# Nanobody design against a bacterial RelE/ParE-like toxin

The target, the toxin component of a toxin-antitoxin system: MPIQHKIYPEARRRMIDIWHYTDKKWGEQQADKYIRGIYNAIEKASESKYLWRKVEHEEIKGIFYIIYQYHHIFFRELSEGRLGVVNVLHSRMDIPSRLKESIE

The starting nanobody: QVQLVESGGRLVQTGGSLRLSCAASGDIFRILYIGWFRQAPGKEREFVAAIYWSSDRTYYADSVAGRFTISRDNAKNTVALQMNSLKPEDTAIYYCAANDILGEWGEYAYWGQGTQVTVSS

Backbone model:
Amino acid sequence: MPIQHKIYPEARRRMIDIWHYTDKKWGEQQADKYIRGIYNAIEKASESKYLWRKVEHEEIKGIFYIIYQYHHIFFRELSEGRLGVVNVLHSRMDIPSRLKESIE
Amino acid sequence: QVQLVESGGRLVQTGGSLRLSCAASGDIFRILYIGWFRQAPGKEREFVAAIYWSSDRTYYADSVAGRFTISRDNAKNTVALQMNSLKPEDTAIYYCAANDILGEWGEYAYWGQGTQVTVSS
């Protein structure tokens, strides 16, 4: 059975928004390529904990991230090697504020 | 936007082998993973095997591990399921299924019509 990482509702919404923005600017193939890149980065992270960076914030615990191009991919560790992706935020967003909303 | 067409299902004897094929067409760049499910009469559909479209990652249900092999041919946009050491309990309609990268992880958005595999004693 494939490892089924969980994409939380906010992260999924953000990925769909990223797809539409990319499609509008550069076309469908580039949008699919970028979203595929995000999924591949999540899979690579699930196999390689040395890639994880920790979110350093006193009100945000147990959240890690990786960077794929212009986005931070935030996730928590779940059972059996799975990741729970809590958000995907552009690197210039107010990350602590948006992360607290998505992990509730 | 993705079409999947299975082929190769037929009647075989216990202990025999069979190779199923799935041809993918349309917007295949939207597929991250593709695989096989099966459904026997009166049972729920169950996962059989899956392969990532762009990598060597494969996954198998415990009931078929070691007997079935999934593979892909990127030049032909096909995925195959080589089934060896077949048992009567492998009798089912086998479905090819693929995700859409905009769908939820673990869900399969595109399904073929199915191909019947029957394993006799």
């Amino acid at each position: 059975m494939p490892i089924q990482h969980k994409i939380y509702p906010e992260a999924r919404r953000r990925m769909i928004d990223i797809w539409h923005y990319t499609d509008k600017k550069w076309g469908e193939q580039q949008a699919d390529k970028y979203i595929r890149g995000i999924y591949n980065a999540i899979e690579k992270a699930s196999e390689s904990k040395y890639l994880w960076r920790k979110v350093e914030h006193e009100e945000i615990k147990g959240i890690f991230y990786i960077i794929y191009q212009y986005h931070h991919i935030f996730f928590r560790e779940l059972s059996e090697g799975r990741l729970g992706v809590v958000n995907v935020l552009h690197s210039r967003m107010d990350i602590p504020s948006r992360l607290k909303e998505s992990i509730e | 936007q993705v079409q999947l067409v299975e082929s190769g299902g037929r009647l075989v004897q216990t202990g025999g082998s069979l190779r199923l094929s799935c041809a993918a067409s349309g917007d295949i760049f939207r597929i991250l993973y593709i695989g096989w499910f099966r459904q026997a009469p009166g049972k729920e559909r169950e996962f059989v095997a899956a392969i990532y479209w762009s990598s060597d990652r494969t996954y198998y249900a415990d009931s078929v591990a070691g007997r079935f092999t999934i593979s892909r041919d990127n030049a032909k946009n096909t995925v195959a399921l080589q089934m060896n050491s077949l048992k009567p309990e492998d009798t089912a309609i086998y479905y090819c299924a693929a995700n859409d990268i905009l769908g939820e992880w673990g869900e399969y958005a595109y399904w073929g019509q199915g191909t019947q595999v029957t394993v006799s004693s």

The site combined the target's N-terminal stretch, P2 to I7, with a helical face bearing hydrophobic residues (I16, W19, I35, Y39) and charged ones (R12, E28, D32, R36, E43). Numbering is sequential along each chain, rather than by an antibody scheme. All structures and binding effects here came from computation, not experiment. Each design was built on the baseline, the best design up to that point.

## The helical face and the N-terminal edge

L32D, in CDR1, ranked worse than the starting baseline. The leucine had rested against target Y39, and the aspartate variant had no reliable pose. A short, charged side chain probably made a poor partner for that aromatic ring.

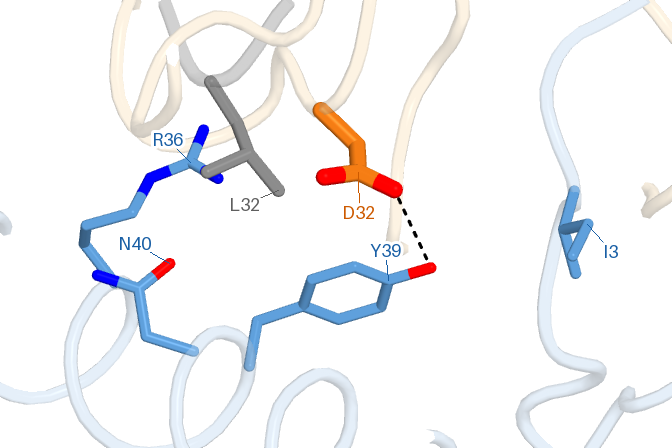
L32D near target R36, Y39 and N40, with the old side chain gray, the new one orange and target residues blue. Only one of the repeated predictions is pictured each time, with dashes for its possible hydrogen bonds; the text counts only contacts that most of the models share.

Y59M, in CDR2, was computed to be unfavorable. The tyrosine had lain against target M1 and P2, whereas the variant could not be placed with confidence. Flexible methionine may have been a poor substitute for a flat ring beside proline.

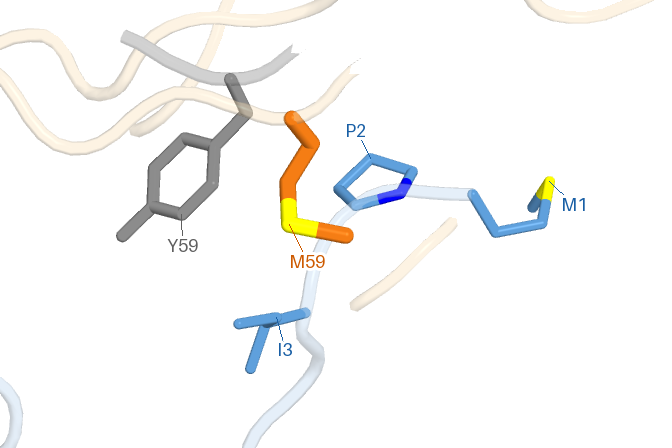
Y59M with target M1, P2 and I3.

F29E, R57Y and W105N together ranked worse, leaving the binding mode uncertain. Binder F29 had contacted target Q29 and D32, and R57 had formed a salt bridge with target E47. In CDR3, W105 had touched target H5, I7, Y39, I42 and E43. No single replacement could be blamed.

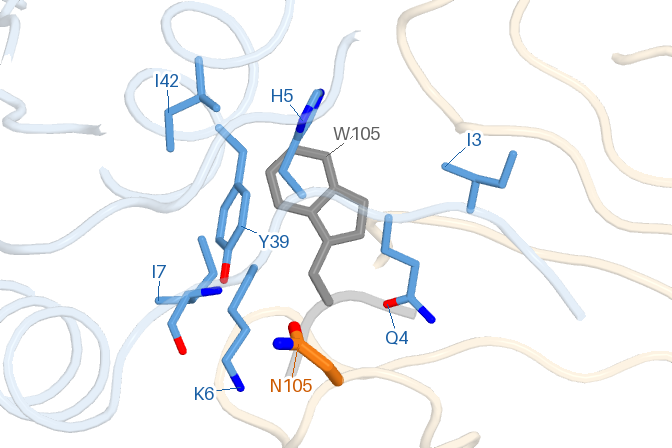
W105N with target I3 to I7, Y39 and I42.

R30A, in CDR1, was unfavorable in the computation and yielded no dependable pose. The arginine had formed salt bridges with target E28 and D32. Alanine offers neither charge nor reach, suggesting that this pairing helped locate the loop.

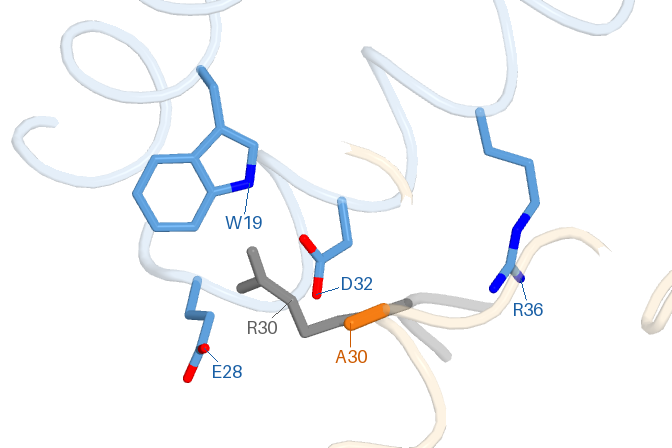
R30A with target W19, E28, D32 and R36.

Combining R30W, Y59L and G106S ranked worse, with no settled placement. The design gave up the arginine's charge and the ring beside target P2, and added a side chain where CDR3 grazed target Q4. Their separate effects remained unknown.

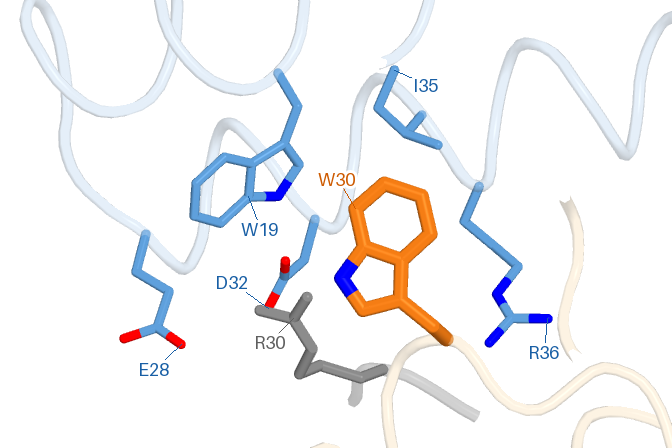
R30W with target W19, E28, D32, I35 and R36.

## CDR3 around target Q4

G106N was computed to be unfavorable, and its pose was unresolved. The glycine's faint contact with target Q4 did not explain this, though the loop may have needed its flexibility or small size.

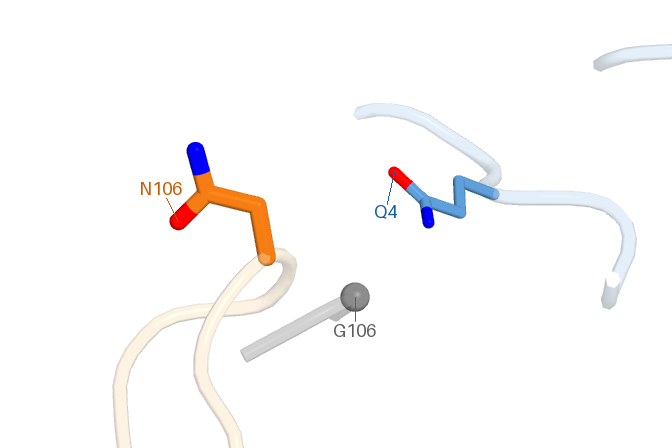
G106N near target Q4, with the variant laid onto the earlier pose.

N99Q ranked far better and became the baseline. The asparagine had made no consistent target contact, but glutamine hydrogen-bonded to target Q4, plausibly because its extra methylene brought the amide within reach. Binder Y33 and Y59 also gained contact with Q4. Binder Y52 switched its hydrogen bond from target E43 to N40, while R57 lost its salt bridge to target E47.

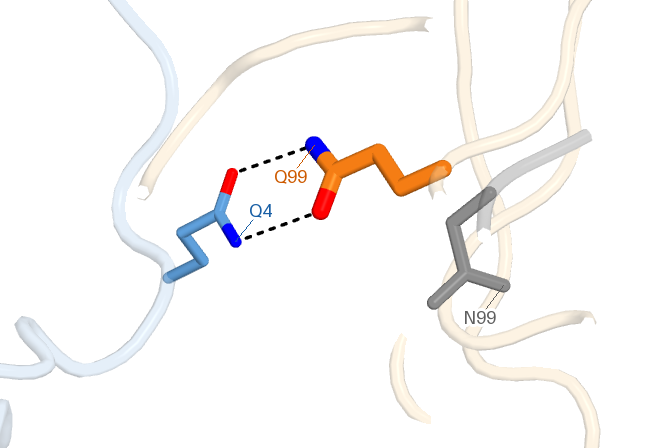
N99Q with target Q4.

## CDR2 against the helical face

S54R, in CDR2, ranked far worse than the N99Q baseline. Serine had hydrogen-bonded to target R36, whereas arginine pressed against it and brought positive charges together, a likely source of repulsion. Binder R30 also lost its salt bridge to target D32, and new W105 contacts evidently did not compensate.

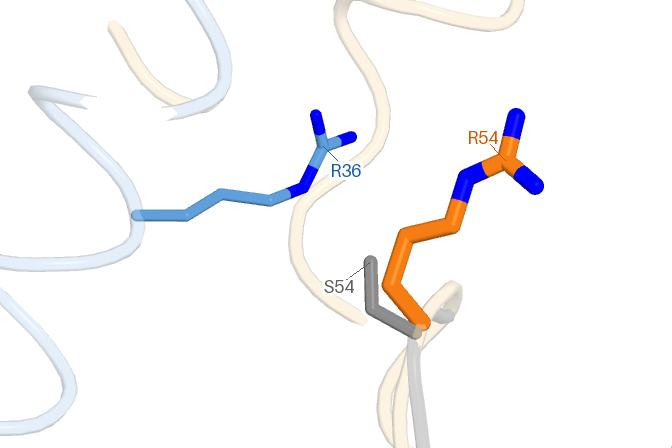
S54R beside target R36, with the old binder laid onto the new pose.

Y52D was computed to be strongly unfavorable. The tyrosine's hydrogen bond to target N40 gave way to marginal contact with R36 and N40. Aspartate was probably too short, even with a positive partner nearby. Binder R57 regained its bridge to target E47, but R30 lost its bridge to D32.

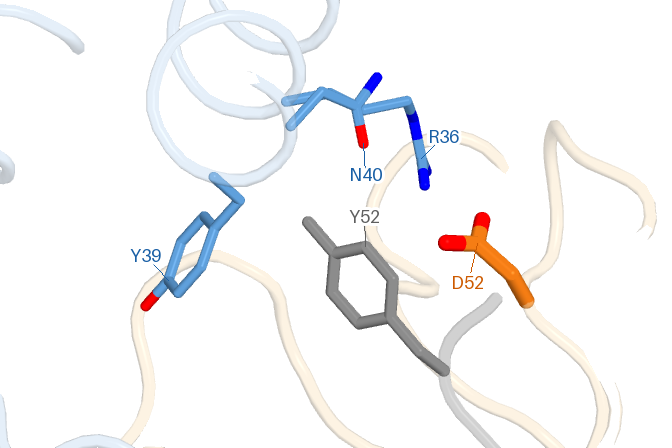
Y52D with target R36, Y39 and N40.

The combination of R57S, Q99L and G106M ranked far worse, and the pose shifted. Binder R57 had bridged to target E43, while serine made no lasting contact. L99 still touched target Q4 but lacked the glutamine's hydrogen bond, and the M106 backbone bonded to Q4 instead. Binder R30 lost target D32 as well, so the cause could not be narrowed to one replacement.

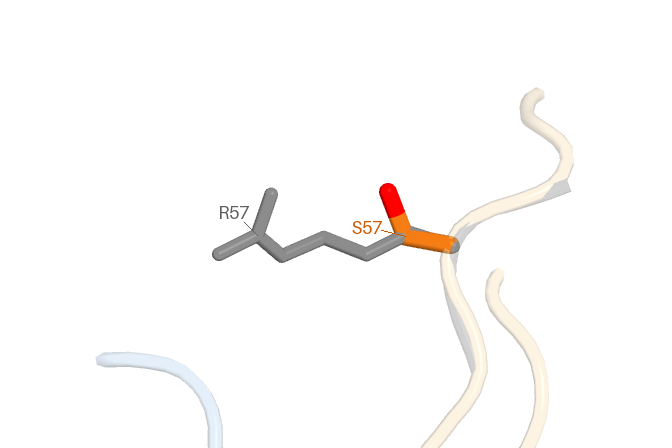
R57S, with the old binder laid onto the new pose and no target residue close enough to be drawn.

## CDR3 at the hydrophobic patch

L102V ranked far worse and gave no credible pose. The leucine had nestled against target I16, W19 and I35 while its backbone hydrogen-bonded to R12. Valine, shorter and branched nearer the backbone, probably could not fill the same space.

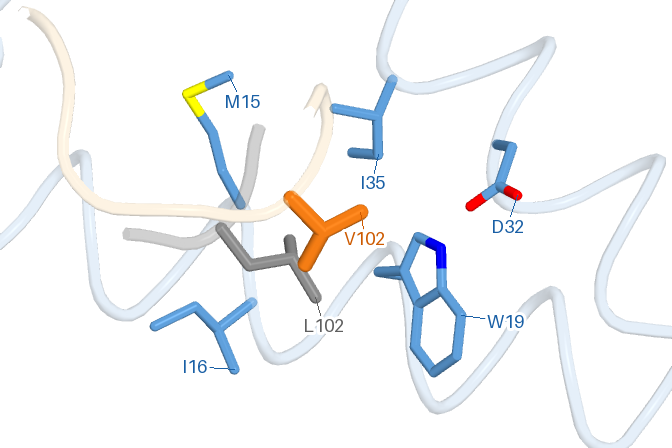
L102V with target M15, I16, W19, D32 and I35.

For L102G, the computed effect was strongly unfavorable, again without a trustworthy pose. Glycine retained the backbone groups that had reached target R12 but offered nothing to the hydrophobic patch, which pointed to the side chain's importance.

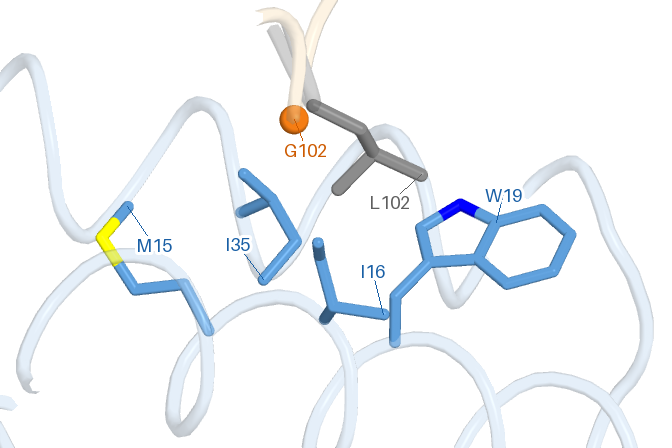
L102G near target M15, I16, W19 and I35, with the variant laid onto the earlier pose.

## Across the three loops

I28D, in CDR1, ranked far worse and left the placement in doubt. The isoleucine had only brushed target R36, so its contacts did not explain the result. It may have supported the loop's shape.

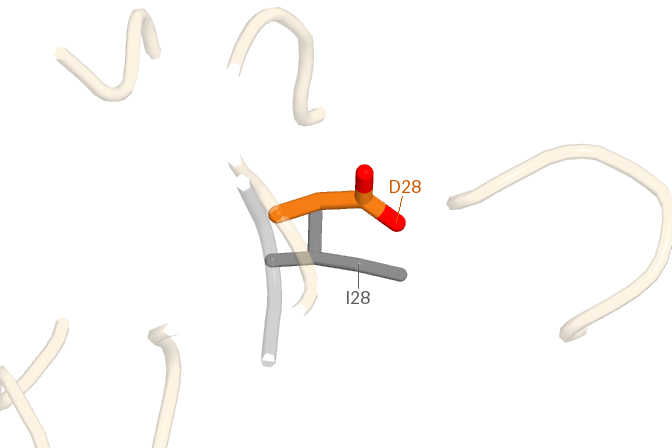
I28D, with no target residue close enough to be drawn.

Together, S55V, Y59T and G103R were computed to be strongly unfavorable, with no clear binding mode. Binder S55 had skimmed target E43, Y59 had lain against target I3 and Q4, and the G103 backbone had bonded to target R12. Losing the ring or placing arginine near R12 could each have contributed.

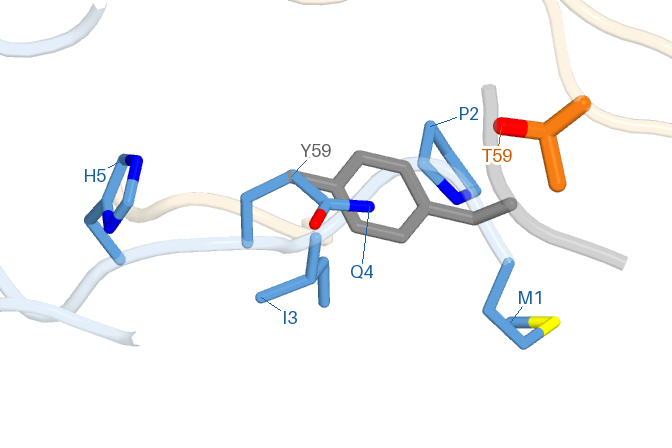
Y59T with target M1 to H5.

F29S, R30K and L32K jointly ranked far worse and could not be positioned reliably. The original CDR1 residues had supplied a backbone hydrogen bond to target R36, a salt bridge to D32 and contact with Y39, respectively. Lysine preserved the charge at 30 but introduced one at the hydrophobic position 32. The design did not separate these effects.

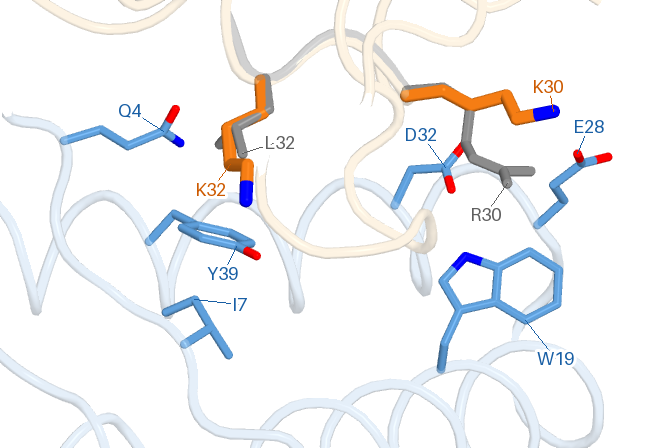
R30K and L32K near target W19, E28, D32 and Y39, with the variant laid onto the earlier pose.

F29L, E104Y and W105T together ranked better and were carried forward with N99Q. L29 kept the backbone hydrogen bond to target R36 and added contact with D32 and K33. Y104 lay against target R12, which the glutamate had scarcely reached, and aromatic rings generally pair well with arginine. T105 kept contact with target Q4 and hydrogen-bonded to the I7 backbone, whereas tryptophan had bonded to that of H5. The gain could be credited only to the set.

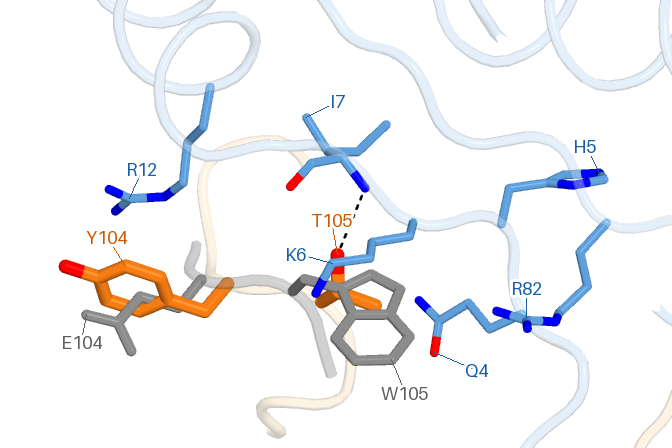
W105T and E104Y with target Q4 to I7, R12 and R82.

L102I was computed to be strongly unfavorable against this new baseline, and no convincing pose emerged. Isoleucine matches leucine in size but, like valine, branches next to the backbone. Taken with the valine and glycine results, this suggested that the patch formed by target I16, W19 and I35 required shape as well as hydrophobic bulk.

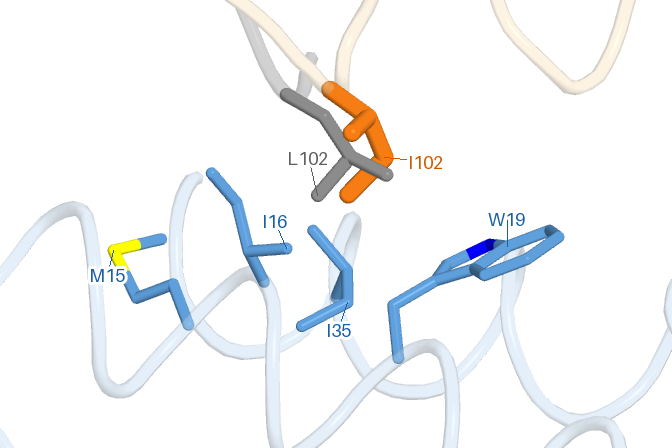
L102I with target M15, I16, W19 and I35.

## What the target wants from a binder

The best design overall carried F29L, N99Q, E104Y and W105T: QVQLVESGGRLVQTGGSLRLSCAASGDILRILYIGWFRQAPGKEREFVAAIYWSSDRTYYADSVAGRFTISRDNAKNTVALQMNSLKPEDTAIYYCAAQDILGYTGEYAYWGQGTQVTVSS

It ranked far better than the start, and its predicted interface was moderately confident.

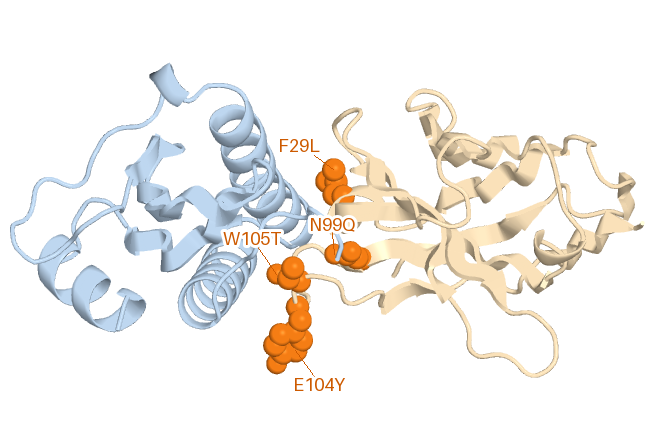
The final complex, with the target pale blue, the binder pale orange and side chains that differ from the start as orange spheres.

In CDR3, the predictions favored leucine at 102 against target I16, W19 and I35, and glutamine at 99, long enough to hydrogen-bond to target Q4. Binder I101 added contact with target I35 and Y39, and the backbone at 102 and 103 engaged target R12. L29, Y104 and T105 were favored as a group.

In CDR1, they favored arginine at 30 facing target D32 and a hydrophobic residue at 32 against target Y39. In CDR2, they favored tyrosine at 52 reaching target N40, a small polar residue at 54 beside target R36, and tyrosine at 59 along the target's N-terminus.

The predictions argued against arginine at binder position 54, aspartate at 28, 32 or 52, and a shorter or differently branched residue at 102. Sparse contact did not make a position free to change, as both I28D and G106N ranked worse.